# Fitting a nanobody to a carrier domain from Catenulispora

How does a protein grip a surface that is partly oily and partly charged? Our target, a carrier domain-containing protein from Catenulispora, poses that problem on a mostly helical face, where hydrophobic side chains lie among lysines, arginines and an aspartate. A binder has to cover the oily part without stranding charges away from water.

The target sequence, possibly one domain of the protein, is: MPDVNVSVRTPAEDLTEPAALADRVAAVFGKRLDVPDYGPDDDFFGRGGSSFLAALCVADLKKAGLTLAIQDVFLAKTPRAVAERIAAPQKVR

The starting nanobody is: QVQLQESGGGLVQAGGSLRLSCAASGTIFSINGMGWYRQAPGKEREFVAAIVIGDFTVYADSVKGRFTISRDNAKNTVYLQMNSLKPEDTAVYYCAVDQRPSPGSRPKLYWGQGTQVTVSS

Predicted structure:
């Protein structure tokens, strides 16, 4: 009888991988907005976000060791685009 | 439902300090975040600072190093210590609170009525 039949890959731990980072950002946004299926392409403001909720999400991301400015949420709007901004060095614009 | 009581505003000379307080009362189930915004005459309301559970904080670049946000969980109160004040800090300061008013409700954002801060040169 074969004894192994499950192989589970969990890419969420590699926050240098863009998809995993986008999923972490989506989890943070979804928790703050009370949207359990928050997707990596969901517009934060279209799902009920506000400037204050964006600030709280930035603080939550900081708690998770991820740094971005509040402006990055306004400009990027989606977890995928936010993740791209976190991964790329950003200076004064 | 929930009431936000701001205090501590006033007139101060440049270089001076003020401490703002905002106490939340009324129907409160859980507070998930608190913060401060400000609005100068003729300008849009701008973010100042926020604090979440675990005391992680976020500040606007214009106030970093001069302002400190803190909270007292037992009193449902958030504070803003404002040091090295500049005339550019003159504004009405608004308290903001994100909280659930009951179990199972969506989080809601509540604003105070504001307290005036005036920094003279």
């Amino acid at each position: 009888m074969p004894d192994v039949n499950v192989s589970v890959r969990t890419p969420a731990e590699d926050l240098t991988e863009p998809a995993a980072l986008a999923d972490r950002v989506a989890a943070v946004f979804g928790k703050r907005l009370d949207v359990p299926d928050y997707g990596p392409d969901d517009d934060f403001f279209g799902r009920g976000g506000s400037s204050f909720l964006a600030a709280l999400c930035v603080a939550d991301l900081k708690k998770a060791g991820l740094t971005l400015a509040i402006q990055d949420v306004f400009l990027a709007k989606t977890p995928r685009a936010v993740a791209e901004r976190i991964a790329a060095p950003q200076k004064v614009r | 439902q929930v009431q936000l009581q701001e205090s501590g505003g006033g007139l101060v000379q440049a270089g001076g300090s003020l401490r703002l307080s905002c106490a939340a009362s009324g129907t409160i189930f859980s507070i998930n975040g608190m913060g401060w915004y400000r609005q100068a005459p003729g300008k849009e309301r701008e973010f100042v600072a926020a604090i979440v559970i675990g005391d992680f904080t976020v500040y606007a670049d214009s106030v970093k190093g001069r302002f400190t946000i803190s909270r007292d969980n037992a009193k449902n109160t958030v504070y803003l210590q404002m040091n090295s004040l500049k005339p550019e800090d003159t504004a009405v300061y608004y308290c903001a609170v994100d909280q659930r008013p009951s179990p199972g409700s969506r989080p809601k954002l509540y604003w105070g009525q504001g307290t005036q801060v005036t920094v003279s040169s």

Numbering runs sequentially along each chain, without an antibody scheme. All the structures and binding effects we discuss are computed, and none is measured.

At the start, the binder's framework residues Y37 and F47 and its third binding loop, CDR3, gather around target F52, A55 and I70. CDR2 lies along the target helix from L56 to K63, while binder D98 and R100 form salt bridges with target R32 and D34. Each trial mutates the best design so far and is judged against it.

## 1. Positions 56 and 58

We begin in CDR2 with F to L at position 56 and V to P at position 58. Predicted binding is greatly reduced. Binder F56 originally rests against target K63, and binder V58 against target V58, A59 and I70; now the model cannot place the binder reliably. Proline may distort the strand, although either mutation could be responsible.

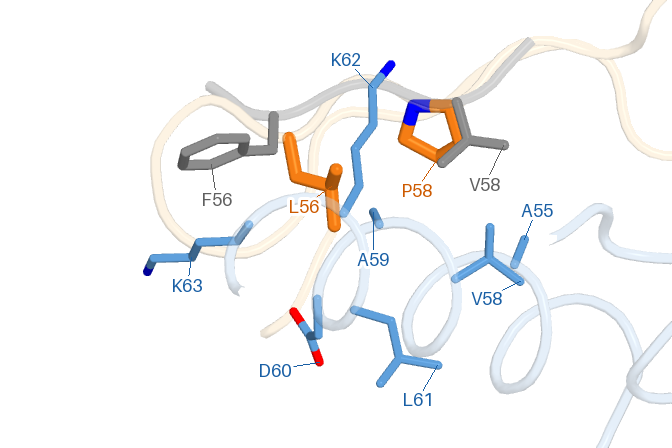
F to L at 56 and V to P at 58, overlaid on the earlier pose near target V58, A59 and K63, with old side chains gray, new ones orange and target residues blue, as in all close-ups. Here and below, any dashes link polar atoms that lie close in one sampled model; a bond that most other predictions lack is treated as absent in the text.

## 2. Positions 53 and 56

Next, I to P at position 53 accompanies F to L at position 56. The pair is predicted to be damaging. Binder I53 starts with a backbone hydrogen bond to target K63, and the variant has no dependable pose. Leucine is common to both trials so far, but is never tested alone.

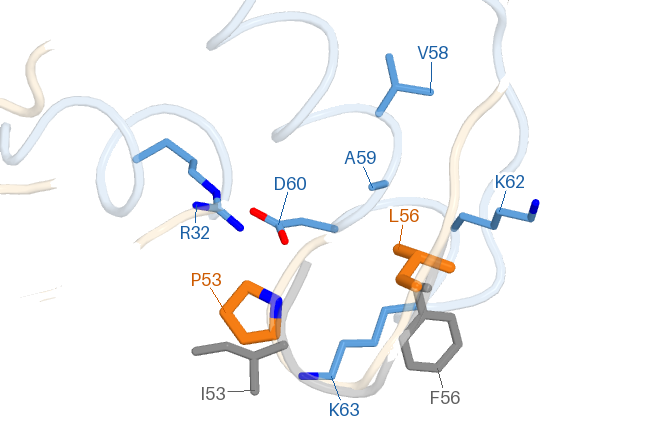
I to P at 53 and F to L at 56, overlaid on the earlier pose near target K62 and K63.

## 3. Positions 96 and 98

In CDR3 we make A to V at position 96 and D to N at position 98. Predicted binding is improved, and both mutations carry forward. Valine keeps alanine's contact with target F52. Asparagine gives up the salt bridge to target R32, stays against L56 and now touches F52, as does binder A50. A neutral side chain may suit this hydrophobic neighborhood, but the two effects are not separated here.

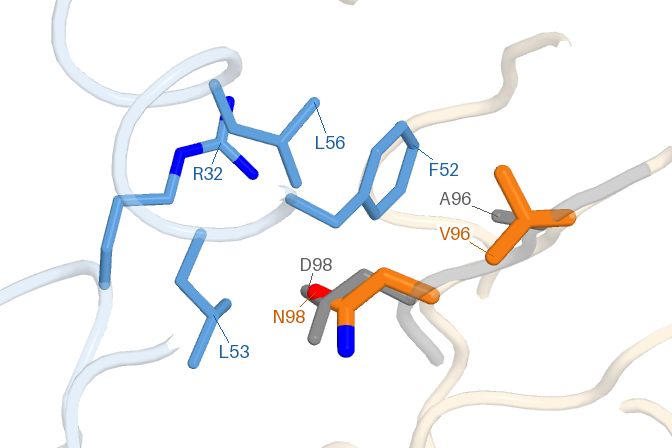
A to V at 96 and D to N at 98, with target R32, F52 and L56.

## 4. Positions 35 and 106

Now come G to D at position 35, in CDR1, and R to K at position 106, in CDR3. By the model, this variant is far less likely to bind, and its placement is uncertain. Binder G35 previously just grazes target F52, and R106 grazes target L33 and D34. Lysine preserves a charge, whereas aspartate introduces one beside an aromatic ring, making it the likelier culprit.

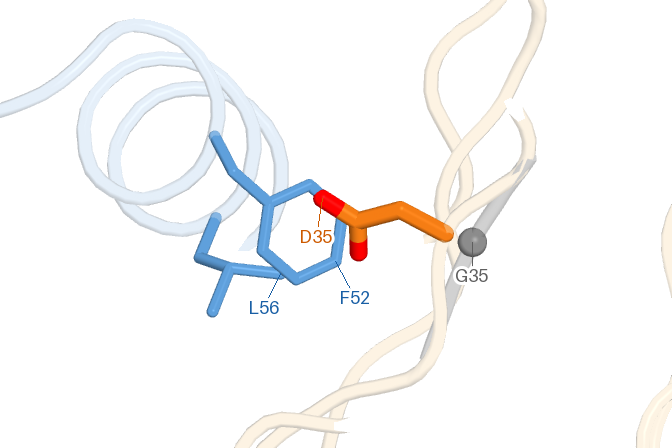
G to D at 35, overlaid on the earlier pose beside target F52 and L56.

## 5. Positions 35 and 56

We pair G to D at position 35 with F to Y at position 56. Predicted binding is sharply reduced, with no reliable pose. Tyrosine adds only a hydroxyl to the ring that lies against target K62 and K63. The recurring aspartate strengthens our suspicion that the space beside target F52 cannot accommodate an acid.

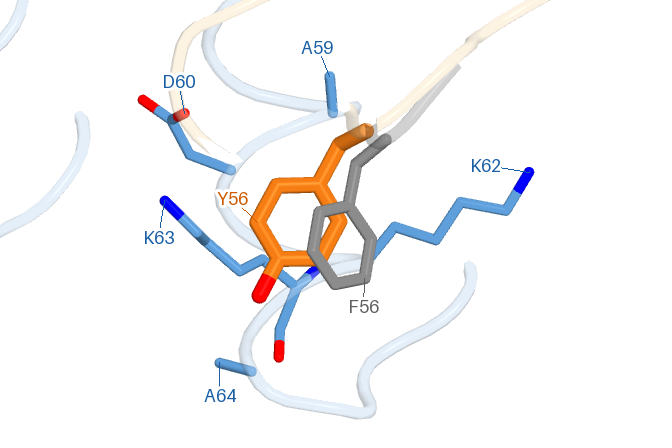
F to Y at 56, overlaid on the earlier pose near target K62 and K63.

## 6. Position 52

A single CDR2 mutation, V to K at position 52, is predicted to be severely damaging. The valine sits against target L56 and A59; with lysine, no convincing complex emerges. A long, charged side chain probably finds neither room nor enough water over that hydrophobic stretch.

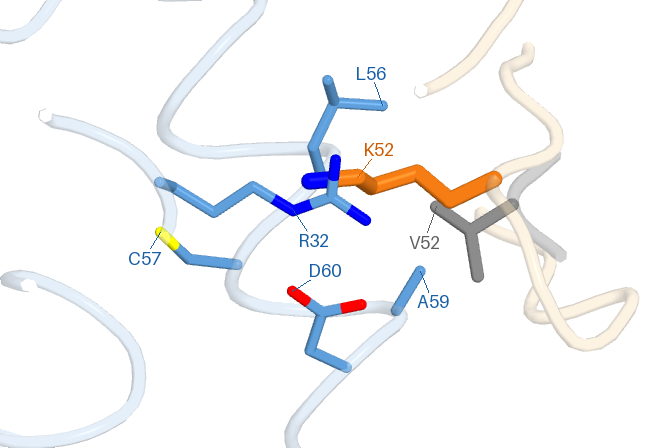
V to K at 52, overlaid on the earlier pose near target L56 and A59.

## 7. Positions 33 and 51

With G to V at position 33 in CDR1 and I to L at position 51 in CDR2, the nanobody is much less likely to bind, by the model. Both original residues brush target L56, and the glycine also brushes target R32 and F52. The variant cannot be placed with confidence. Valine might crowd a close approach, or leucine might disturb the binder's own core.

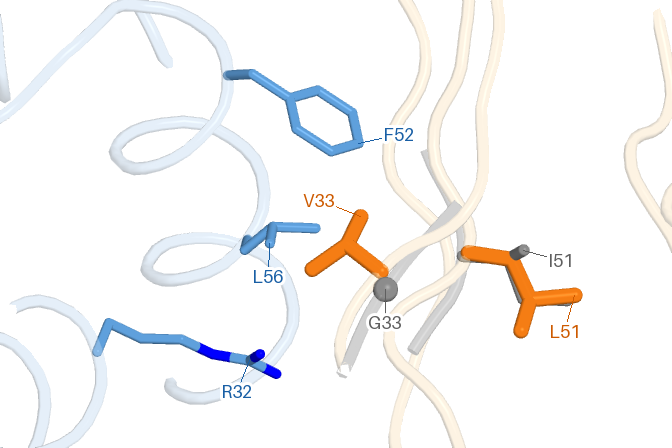
G to V at 33 and I to L at 51, overlaid on the earlier pose near target R32, F52 and L56.

## 8. Positions 53 and 56

Here we make I to A at position 53 and F to R at position 56. Predicted binding is heavily reduced, and the binder adopts a different pose. Position 53 loses its backbone hydrogen bond to target K63 and finds no lasting replacement. Position 56 leaves target K62 and K63 for G48, touching it and hydrogen bonding to its backbone. Repulsion between arginine and those lysines could explain the move.

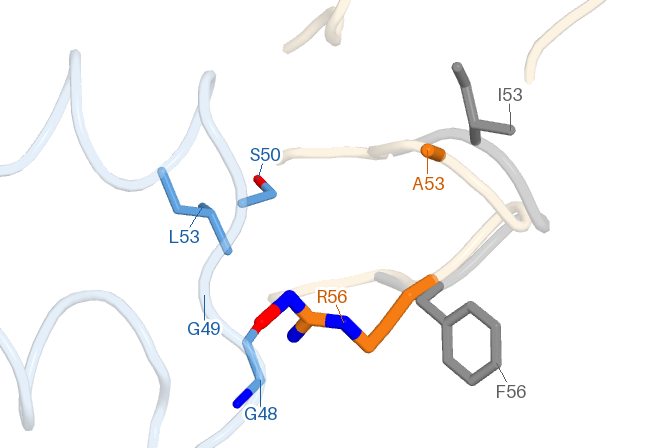
I to A at 53 and F to R at 56, with the old binder overlaid on the new pose near target G48 and S50.

## 9. Positions 56 and 109

F to M at position 56, together with L to R at position 109 in CDR3, is predicted to be highly damaging. Beforehand, binder F56 leans on target K62 and K63, and binder L109 on target F52; afterward the pose is unresolved. Methionine stays hydrophobic, so a charge beside target F52 seems the likelier problem.

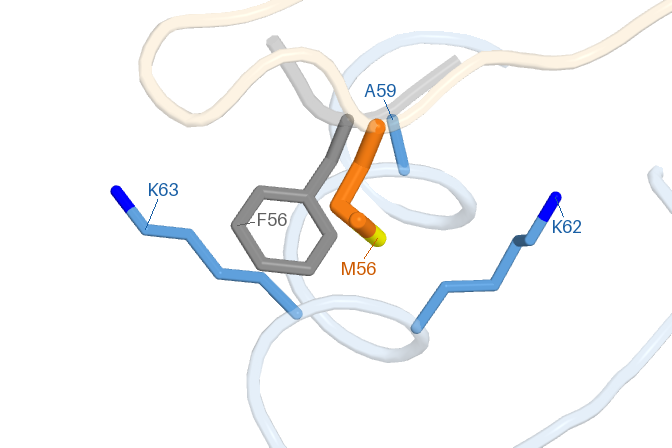
F to M at 56, with target A59, K62 and K63.

## 10. Positions 52 and 58

We try V to Q at position 52 and V to W at position 58. Predicted binding is greatly reduced, and no trustworthy pose remains. The two valines flank target A59, the first also reaching target L56 and the second target V58. Both replacements are larger, and may hold CDR2 away from the helix.

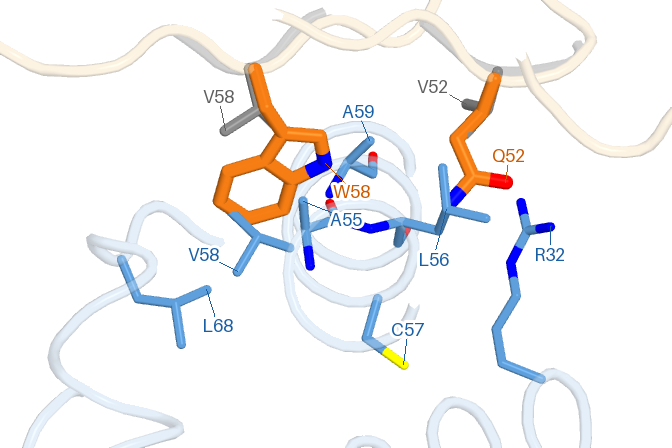
V to Q at 52 and V to W at 58, overlaid on the earlier pose near target L56, V58 and A59.

## 11. Positions 56 and 58

The mutations are F to L at position 56 and V to L at position 58. The model rates this design far less likely to bind. The originals cover target V58, A59, K62 and K63, but the leucines yield no secure arrangement. Hydrophobicity alone is evidently insufficient; shape may matter at either position.

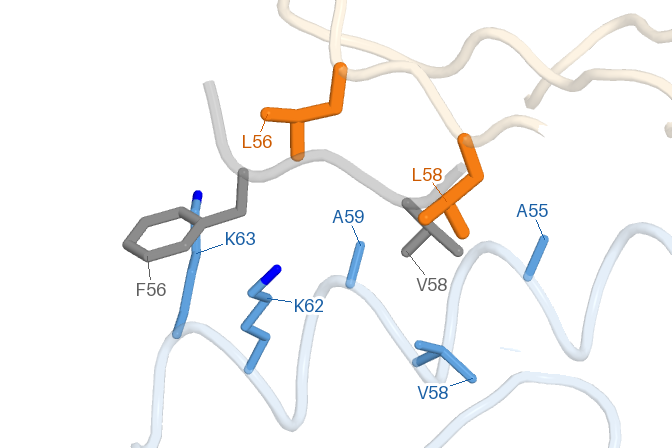
F to L at 56 and V to L at 58, with target V58, A59, K62 and K63.

## 12. Position 56

On its own, F to I at position 56 is predicted to be advantageous, and we keep it. Contact shifts from target K62 and K63 to A59 and K62, while binder V58 gains target A55. Meanwhile binder N32 and I53 lose their backbone hydrogen bonds to target R32 and K63, and binder N98 leaves target L56. A compact, branched side chain may seat CDR2 well enough to outweigh those losses.

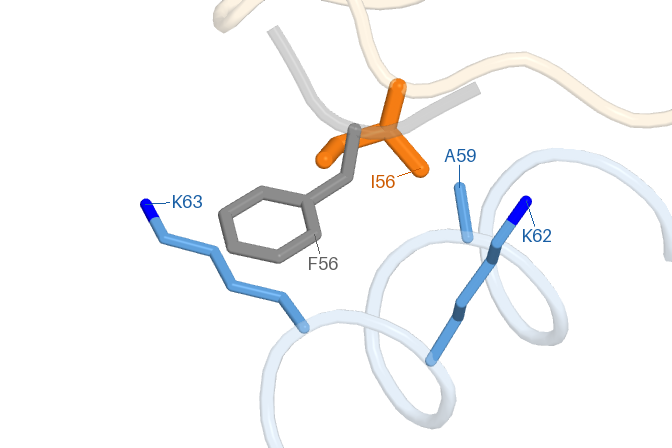
F to I at 56, with target A59, K62 and K63.

## 13. Positions 57 and 58

T to S at position 57 with V to Y at position 58 leaves predicted binding much reduced, and the pose in doubt. Binder T57 hydrogen bonds through its backbone to target K62, which serine could in principle also do. Suspicion therefore falls on tyrosine, a large ring where valine fits among target A55, V58, A59 and I70.

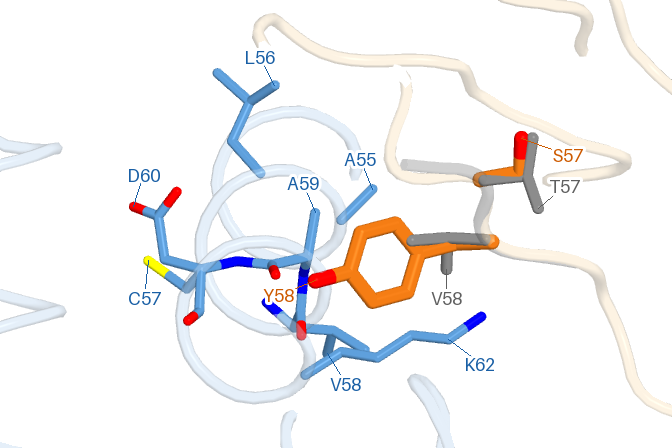
T to S at 57 and V to Y at 58, overlaid on the earlier pose near target A55, V58, A59 and K62.

## 14. Positions 52 and 109

We introduce V to T at position 52 and L to M at position 109. This variant is more likely to bind, by the model, and becomes the best design so far. Threonine is about valine's size but touches target L56 and A59 more lightly. Methionine, like leucine, rests on target F52. These contacts do not explain the gain or tell us which mutation supplies it.

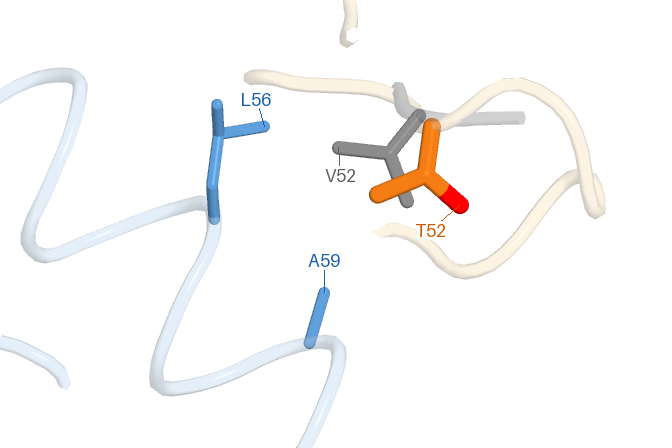
V to T at 52, with target L56 and A59.

## 15. Positions 56 and 98

I to E at position 56 and N to S at position 98 are together predicted to be strongly damaging. Yet glutamate keeps target A59 and K62, adds K63 and forms a salt bridge with K62, while serine still touches target F52. Binder N32 regains its hydrogen bond to target R32, though binder V58 loses target A55. The contacts leave the setback largely unexplained; perhaps the salt bridge cannot repay the cost of taking glutamate out of water.

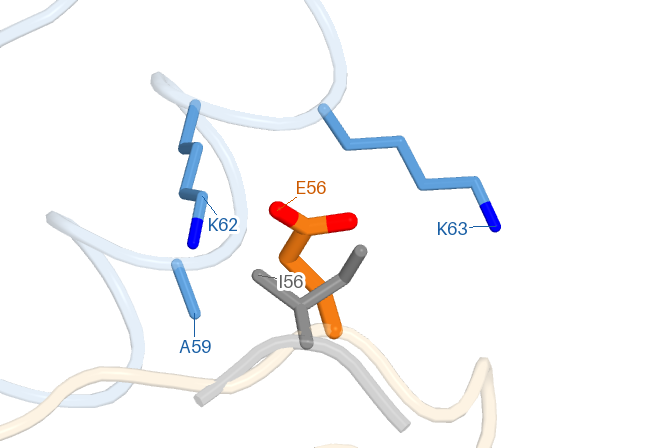
I to E at 56, with target A59, K62 and K63.

## 16. Position 96

The reversal V to A at position 96 leaves predicted binding essentially unchanged, and we retain valine. Alanine no longer touches target F52 consistently, so that contact appears dispensable. This hints that asparagine drives the gain in trial 3, although the surrounding design now differs.

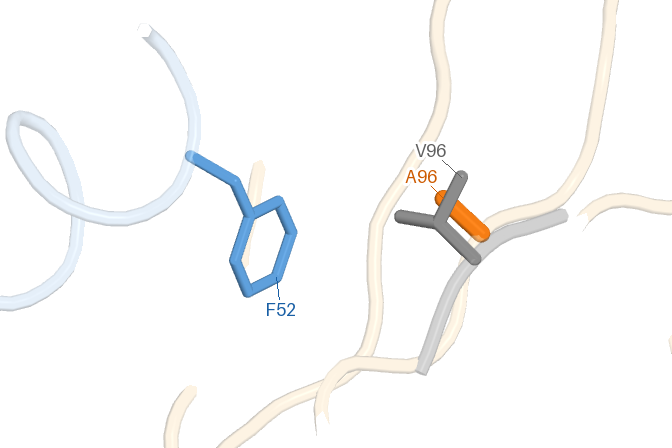
V to A at 96, beside target F52.

## 17. Positions 52 and 58

With T to R at position 52 and V to F at position 58, predicted binding is drastically reduced. Threonine skims target L56 and A59, and valine lies on target A55, V58 and A59; their replacements give no credible pose. As in trial 10, added bulk probably obstructs the approach to the helix.

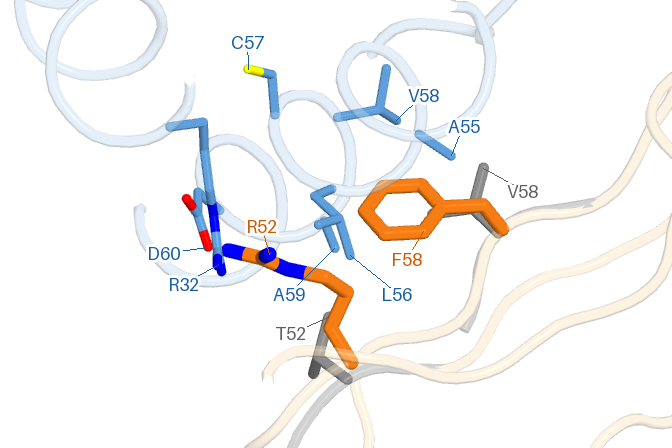
T to R at 52 and V to F at 58, overlaid on the earlier pose near target A55, L56, V58 and A59.

## 18. Positions 98 and 109

We make N to I at position 98 and M to W at position 109, and the model finds the result far less likely to bind. Both positions keep target F52 and add L53, with tryptophan also reaching S50. Elsewhere, binder N32 hydrogen bonds to target R32, F47 meets target F52, and P107 meets target D34. Broader contact does not explain the decline, though the larger side chains might strain CDR3.

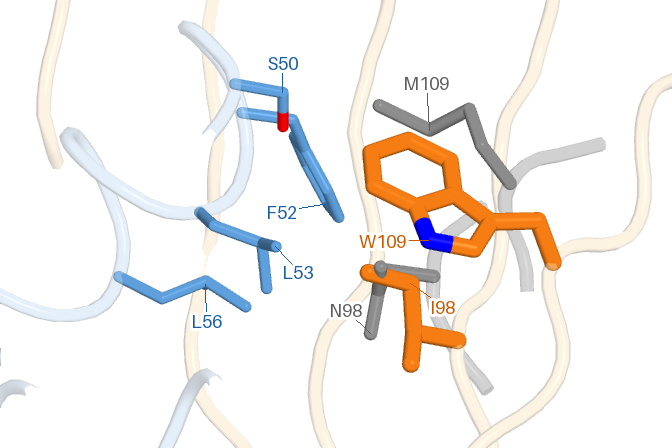
N to I at 98 and M to W at 109, with target S50, F52 and L53.

## 19. Positions 53 and 106

I to P at position 53 joins R to K at position 106. Predicted binding is improved, and both are kept. Neither residue at 53 holds a steady target contact, and lysine only brushes target L33 and D34, where arginine brushes D34. Binder F47 gains contact with target F52, but the cause of the improvement is unclear. Both mutations appear in earlier setbacks, which may reflect their partners or the designs they entered.

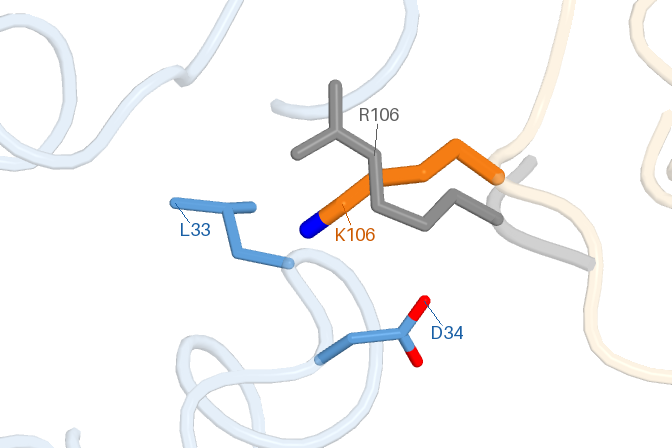
R to K at 106, with target L33 and D34.

## What this target wants

The design from trial 19 is the best overall, with a confidently modelled interface and predicted binding much improved over the start.

Its sequence is: QVQLQESGGGLVQAGGSLRLSCAASGTIFSINGMGWYRQAPGKEREFVAAITPGDITVYADSVKGRFTISRDNAKNTVYLQMNSLKPEDTAVYYCVVNQRPSPGSKPKMYWGQGTQVTVSS

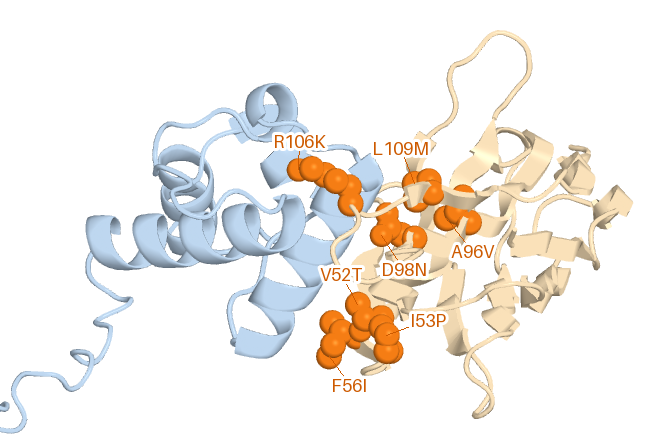
The whole final complex, with the target pale blue, the binder pale orange and side chains that differ from the start as orange spheres.

The predictions favor an uncharged enclosure for target F52, built from binder Y37, F47, A50, V96, N98 and M109, with alanine also tolerated at 96. Binder Y37 adds hydrogen bonds to target S51 and the F52 backbone, and F47 extends to target A55 and I70.

Along the target helix from A55 to K63, they favor compact, branched side chains on the binder: threonine or valine at 52, isoleucine at 56 and valine at 58. At the edges, binder T57 keeps its backbone hydrogen bond to target K62, and R100 its salt bridge with target D34, although neither is tested alone.

The predictions argue against lysine at binder position 52. Less directly, because the evidence comes from paired mutations, they discourage bulk at 33, 52 and 58, charge at 35, 56 and 109, and enlarging 98 and 109 together. On this surface, the model seems to reward a close fit more than extra contacts or salt bridges.